Student: The target is a bacterial peptidase C14 caspase domain-containing protein.

Target sequence: MENFQCIAIGIDRYHFLAPLRYAVADAQVFARFLVEEAKTSFRQSLLLTDTSPYLNKLSTYPNRENLLAWLEKGDTRSSSPLWFFFSGYGMNYRGEDFLLPIDGNPNDIENTGISLRSLFESLQQQTTGQLCFSRF

Starting minibinder: MRRLRERLAAWRLPGPGRPVPFSILFPPAPDLPNGGVLELGPVARSRADQRAFLERLRRIYREFARRAAR

In silico complex, binder last:
Amino acid sequence: MENFQCIAIGIDRYHFLAPLRYAVADAQVFARFLVEEAKTSFRQSLLLTDTSPYLNKLSTYPNRENLLAWLEKGDTRSSSPLWFFFSGYGMNYRGEDFLLPIDGNPNDIENTGISLRSLFESLQQQTTGQLCFSRF
Amino acid sequence: MRRLRERLAAWRLPGPGRPVPFSILFPPAPDLPNGGVLELGPVARSRADQRAFLERLRRIYREFARRAAR
């Protein structure tokens, strides 16, 4: 299993929403920045976009199932720093902020979205040495 | 520096609960000046927006690298 230093998600062509124009490009710029300017390994950058290829025979298509699966794979490793980037649609529902995977349905956000709070809590606990956050 | 949880808890997508374009960057959890989380705003709509995005990334990375070297 690769030890990712970056997960970058960019989605333009949503199933249930009007397309965006530059979300994929923003994710690509971010991932390339880490490799070229911040000197991370290209193999340690996971990019999930409308058009990204399979990685080790696993899909990197940014639907909800795949996003959650890739985030869980990153959960089992060392305290290596992880950069997370998302560009796409977000939505507030009943006071909770969600990001929308490519198959996110705004009329069923609780089952098709990803809670931003839950995502950040998961990222803090499992990839970044979480104790630092009690001091901010 | 503000706690990551405090900064995230104060942040809200605009109502009335419609989908909106946005982007967000969550750098590794070091003691960054902004508590680590940076909302980058709406998705870039032009090449000028992308250049501004790249400039912000450079600034964020320089701060991260400077602190990590200490």

Tutor: All structures and binding changes here come from computational predictions, not measurements.

Student: Is F64Y in the binder's second helix likely to harm binding?

Tutor: No, it is likely beneficial. Phe64 rests against the target's Trp83, whereas Tyr64 only grazes the target's Pro81. The pose shifts, so that binder Gly17 gains a backbone hydrogen bond with target Asn92 and binder Leu38 meets target Phe120. The benefit may come from that rearrangement. This variant becomes the parent, on which further substitutions are made.

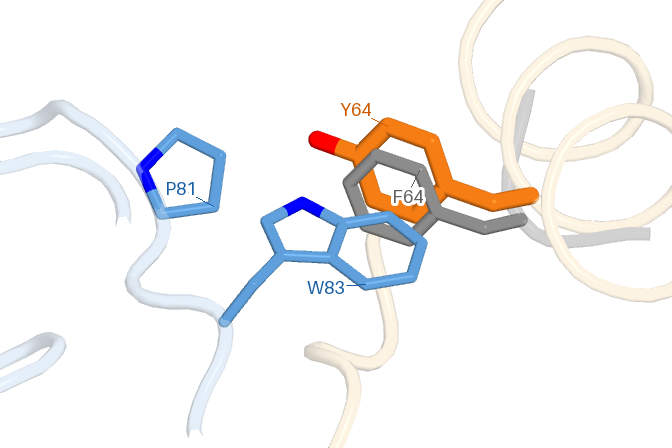
F64Y, with the old side chain gray, the new one orange, and target residues Pro81 and Trp83 blue. These views use one predicted model apiece and draw its polar contacts as dashes; some don't hold up in repeat predictions, and the text doesn't count them.

Student: Is V43P, in a binder loop, an improvement over the parent?

Tutor: No, it is predicted to be on par. Val43 lies against the target's Ala23, while proline just brushes the target's Asp26 and Ser87. That small nonpolar contact seems dispensable, and the parent stays.

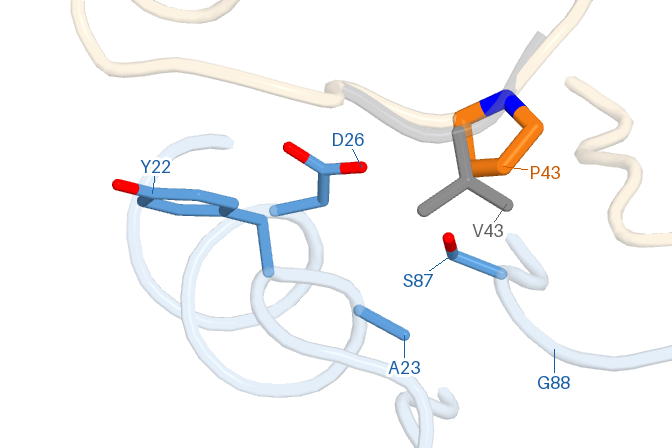
V43P near target residues Ala23, Asp26 and Ser87.

Student: Does I24K, in the binder's first strand, bind more tightly or more loosely?

Tutor: Far more loosely, by prediction. Ile24 sits against the target's Phe84 and Phe86 and pairs with the backbone of Phe86. With lysine, no reliable pose emerges. Burying a charge among those rings is probably too costly, so Ile24 remains.

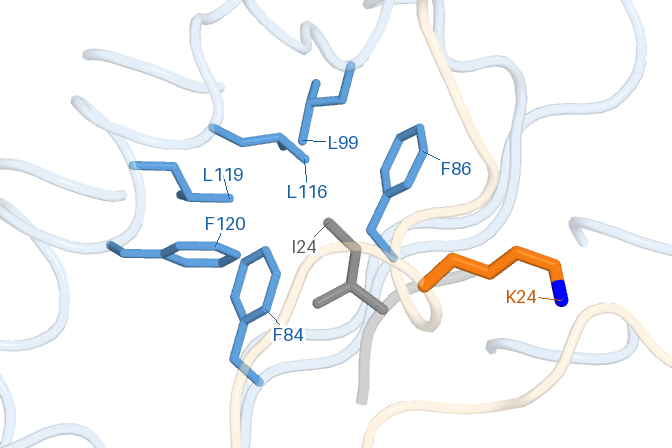
I24K laid onto the parent's pose, beside target residues Phe84 and Phe86.

Student: True or false: F53I, in the second helix, binds less tightly than the parent.

Tutor: True, and the predicted loss is large. Phe53 nestles against the target's Val29, Phe30 and Phe85, but isoleucine hardly reaches even the target's Asp26. The pose moves, taking binder Ile24 and Leu38 off target Phe86 and Phe120, respectively. A shorter, branched side chain apparently cannot replace the ring, which is kept.

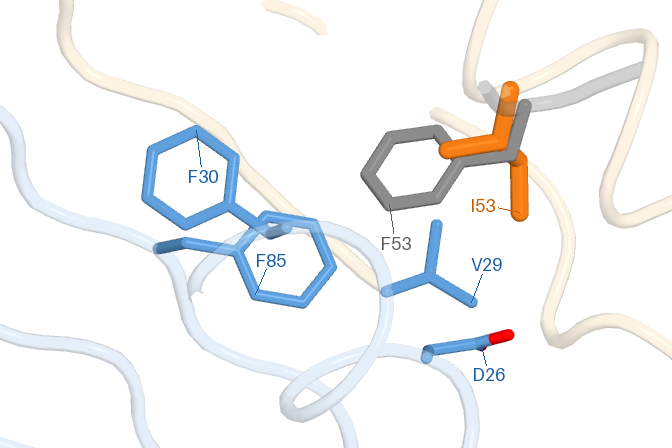
F53I with target residues Asp26, Val29, Phe30 and Phe85.

Student: Is P21T, in the first strand, likely to be harmful?

Tutor: Yes, likely very harmful. Pro21 contacts the target's Leu20 and Tyr89. Threonine instead meets the target's Phe85 and hydrogen-bonds to its Ser87. The strand seems to slide, as the backbone bond to target Asn92 disappears and binder Pro19 leaves target Leu17 and Met91. Proline may hold the strand in register, and it stays.

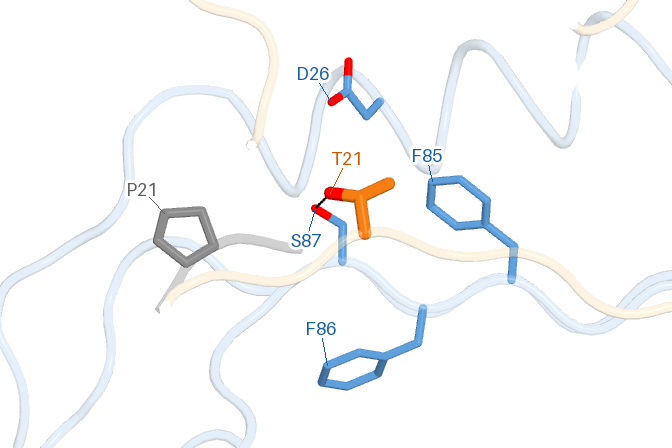
P21T, with the old binder laid onto the new pose, near target residues Phe85 and Ser87.

Student: Does P27A, further along that strand, improve on the parent?

Tutor: Yes, it is a predicted improvement and the new parent. Both side chains touch the target's Trp83, and binder Phe26 gains contact with target Thr127. Alanine may let the backbone settle more comfortably, but the contacts do not establish why it helps.

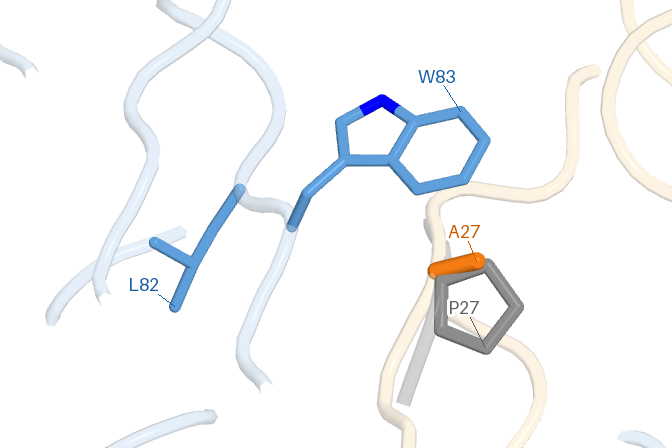
P27A beside target residues Leu82 and Trp83.

Student: Is binding tighter or looser with P19N, in the loop before that strand?

Tutor: Neither; predicted binding is similar, so the parent stands. Asparagine keeps proline's contacts with the target's Leu17, Tyr89 and Pro106, losing only Met91. Binder Pro28 also leaves target Phe4. This site seems to tolerate a small polar residue.

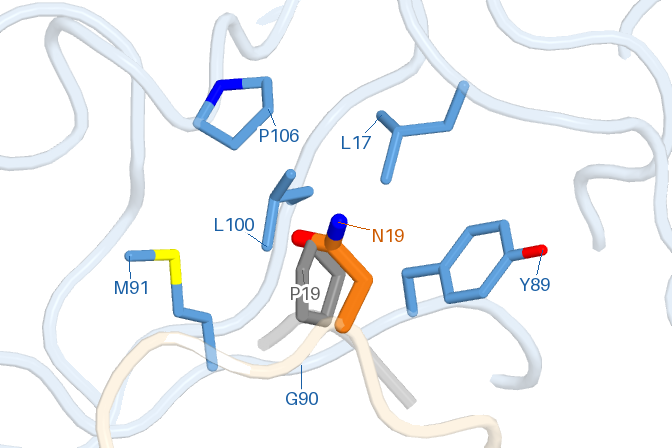
P19N among target residues Leu17, Tyr89, Met91 and Pro106.

Student: True or false: Y64K weakens binding.

Tutor: True, it is modelled as weaker, so tyrosine stays. In the current parent, Tyr64 lies against the target's Glu2 and Phe4. Lysine gives up both and scarcely touches the target's Pro81, while binder Pro28 also loses Phe4. Tyrosine's broad ring probably covers this patch better than a flexible, charged chain.

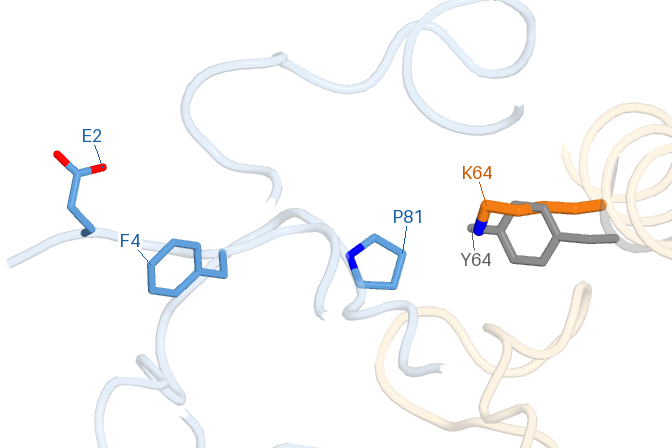
Y64K with target residues Glu2, Phe4 and Pro81.

Student: Is R47N, in the second helix, likely to hurt?

Tutor: No, it is likely neutral, and is not adopted. Arginine and asparagine both merely skim the target's Tyr22, so the charge seems unimportant. Binder Gln50 gains a hydrogen bond to target Asp26 without evident benefit.

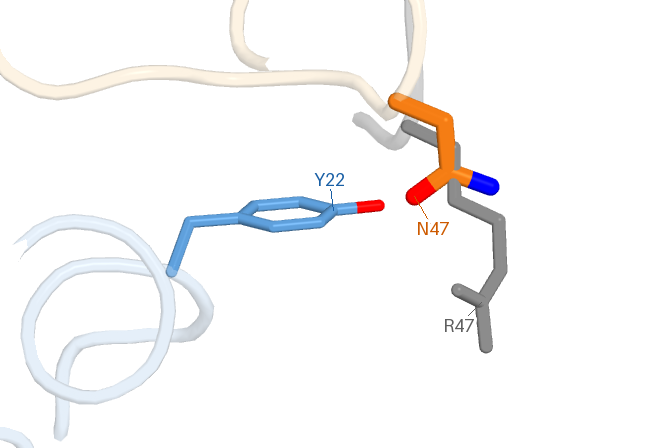
R47N near target residue Tyr22.

Student: Is R7A, in the first helix, an improvement?

Tutor: No, the prediction puts it level with the parent, which stays. Arg7 has no consistent partner. Alanine meets the target's Phe133, and binder Arg12 reaches target Gly95, but these additions appear to matter little.

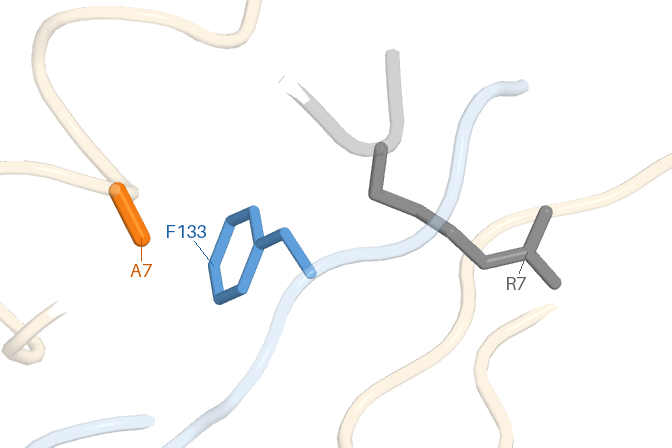
R7A, with the old binder laid onto the new pose, near target residue Phe133.

Student: Does F22H, in the first strand, tighten or loosen binding?

Tutor: Neither, according to the prediction, so Phe22 remains. Phenylalanine contacts the target's Phe86, Tyr89, Gly90, Leu99 and Leu116. The more polar histidine keeps only Gly90 and the backbone bond with target Gly88. Binder Ile24 moves from the target's Phe84 and Phe86 to Leu99 and Leu116, perhaps compensating.

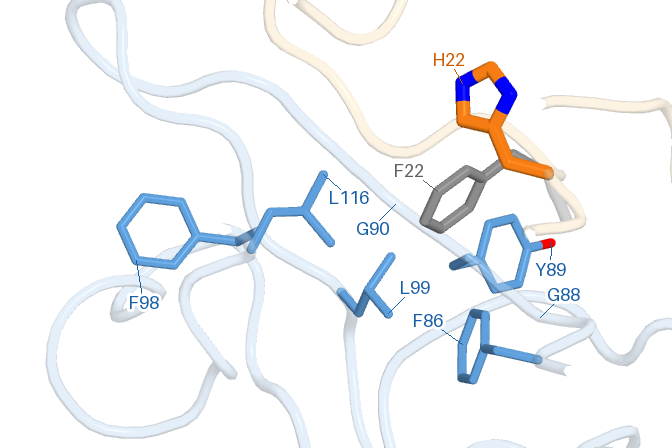
F22H with target residues Phe86, Gly88, Gly90, Leu99 and Leu116.

Student: True or false: L4F, in the first helix, binds less tightly.

Tutor: False; computed binding is roughly equal. Phenylalanine keeps leucine's contact with the target's Phe120 and adds the target's Leu131. Either hydrophobic side chain seems adequate, and the parent is unchanged.

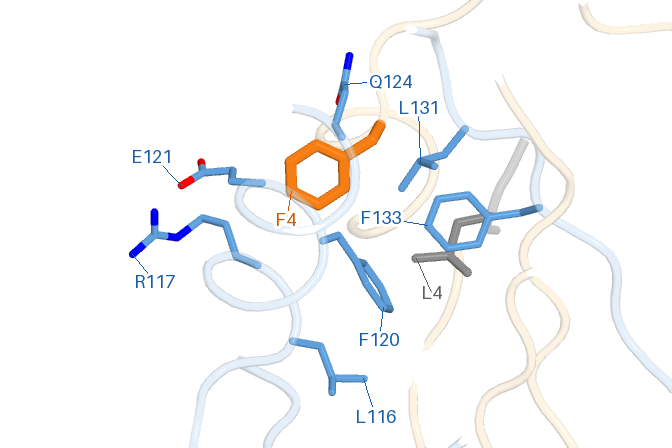
L4F, with the old binder laid onto the new pose, near target residues Phe120 and Leu131.

Student: Is F22Y likely to be harmful?

Tutor: No, likely neutral, so again the parent holds. Like histidine, tyrosine retains the target's Gly90 and the backbone bond to Gly88 but loses the other contacts. Together, the two variants suggest that backbone pairing matters more here than the particular ring.

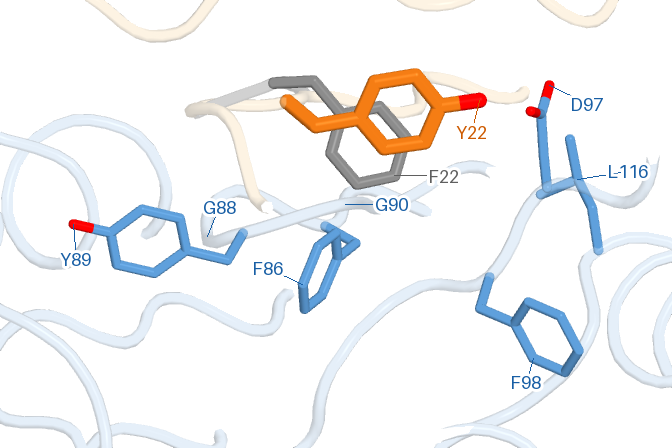
F22Y with target residues Phe86, Gly88, Tyr89 and Gly90.

Student: Does V20I, in the same strand, beat the parent?

Tutor: No, it is predicted to match it, and is left out. Both residues pair with the target's Gly90 through the backbone, so the extra carbon apparently has little to do.

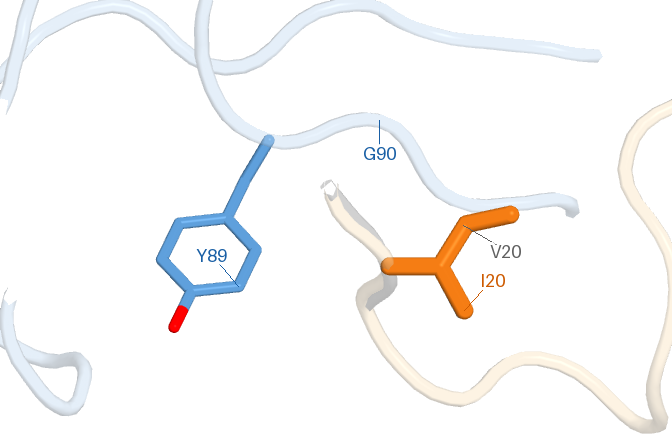
V20I beside target residues Tyr89 and Gly90.

Student: Is I24F tighter or looser?

Tutor: Neither; it is expected to bind about as well, and Ile24 stays. Phenylalanine preserves the contacts with the target's Phe84 and Phe86, backbone bond included, and also reaches its Leu116, Leu119 and Phe120. Considering the lysine result, this pocket seems to need hydrophobicity without rewarding extra bulk.

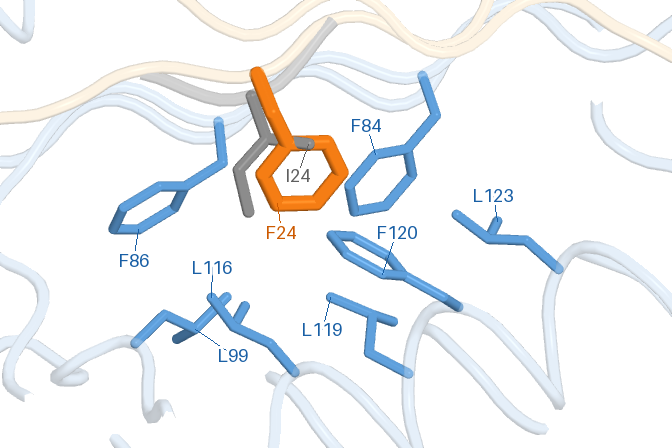
I24F among target residues Phe84, Phe86, Leu116, Leu119 and Phe120.

Student: True or false: A44S, in the loop before the second helix, binds less tightly.

Tutor: False; it is predicted to bind more tightly and becomes the parent. Ala44 already hydrogen-bonds to the target's Asp26 through its backbone. Serine keeps that bond, adds one from its hydroxyl, and rests against the target's Tyr22. A small donor suits a carboxylate, which plausibly explains the gain.

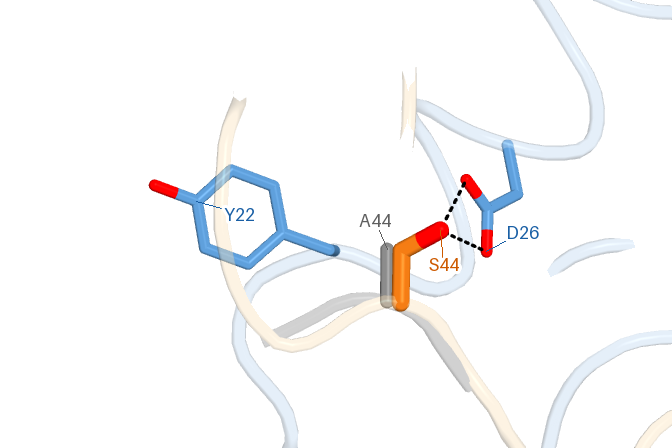
A44S with target residues Tyr22 and Asp26.

Student: Is V43P likely to be harmful now that serine is next door?

Tutor: No, it is likely neutral again, and Val43 stays. Proline once more trades the target's Ala23 for glancing contact with its Asp26 and Ser87, so the new neighbor seems to make little difference.

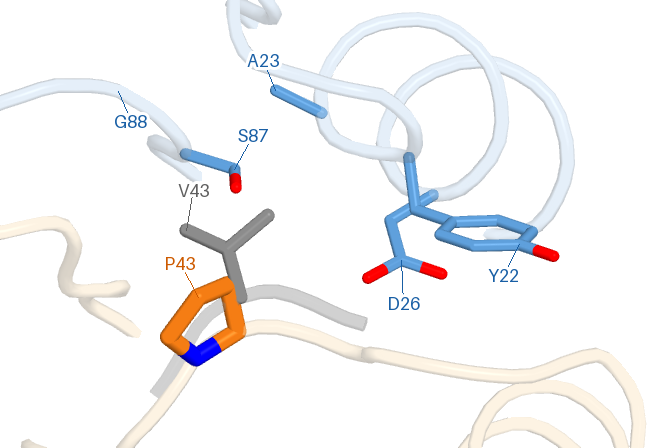
V43P in the serine-bearing parent, near target residues Ala23, Asp26 and Ser87.

Student: Which design is best overall?

Tutor: The one carrying P27A/A44S/F64Y. It is predicted to bind far better than the starting design, with a confidently modelled interface.

Its sequence is: MRRLRERLAAWRLPGPGRPVPFSILFAPAPDLPNGGVLELGPVSRSRADQRAFLERLRRIYREYARRAAR

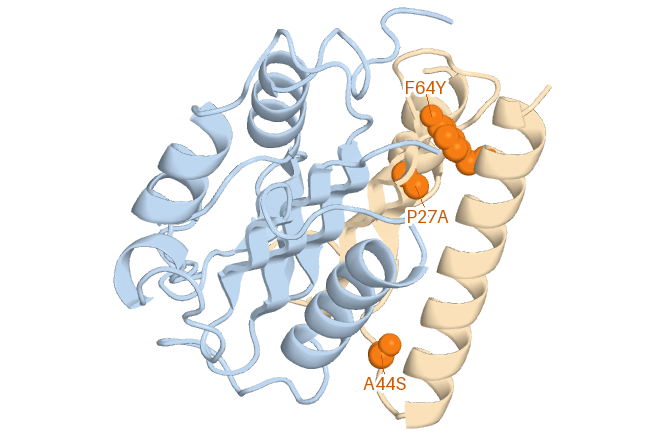
The final complex, with the target pale blue, the binder pale orange and the substituted side chains as orange spheres.

Student: What does this target want from a binder?

Tutor: The predictions favor a strand whose backbone, at binder positions 20, 22, 24 and 26, pairs with the target's Gly90, Gly88, Phe86 and Phe84. Along it, they favor proline at 21, a hydrophobic side chain at 24 and alanine over proline at 27, while 22 accepts several rings.

In the binder's second helix, they favor phenylalanine at 53 against the target's Val29, Phe30 and Phe85, and tyrosine at 64 near its Glu2 and Phe4. Binder Leu54, Leu57 and Tyr61 cover target Phe33, though their importance is untested. Serine at binder position 44 suits target Asp26.

They argue against lysine at 24 or 64, isoleucine at 53 and threonine at 21. Binder positions 4, 7, 19, 20, 43 and 47 tolerate the substitutions tried, and extra contacts alone do not guarantee tighter predicted binding.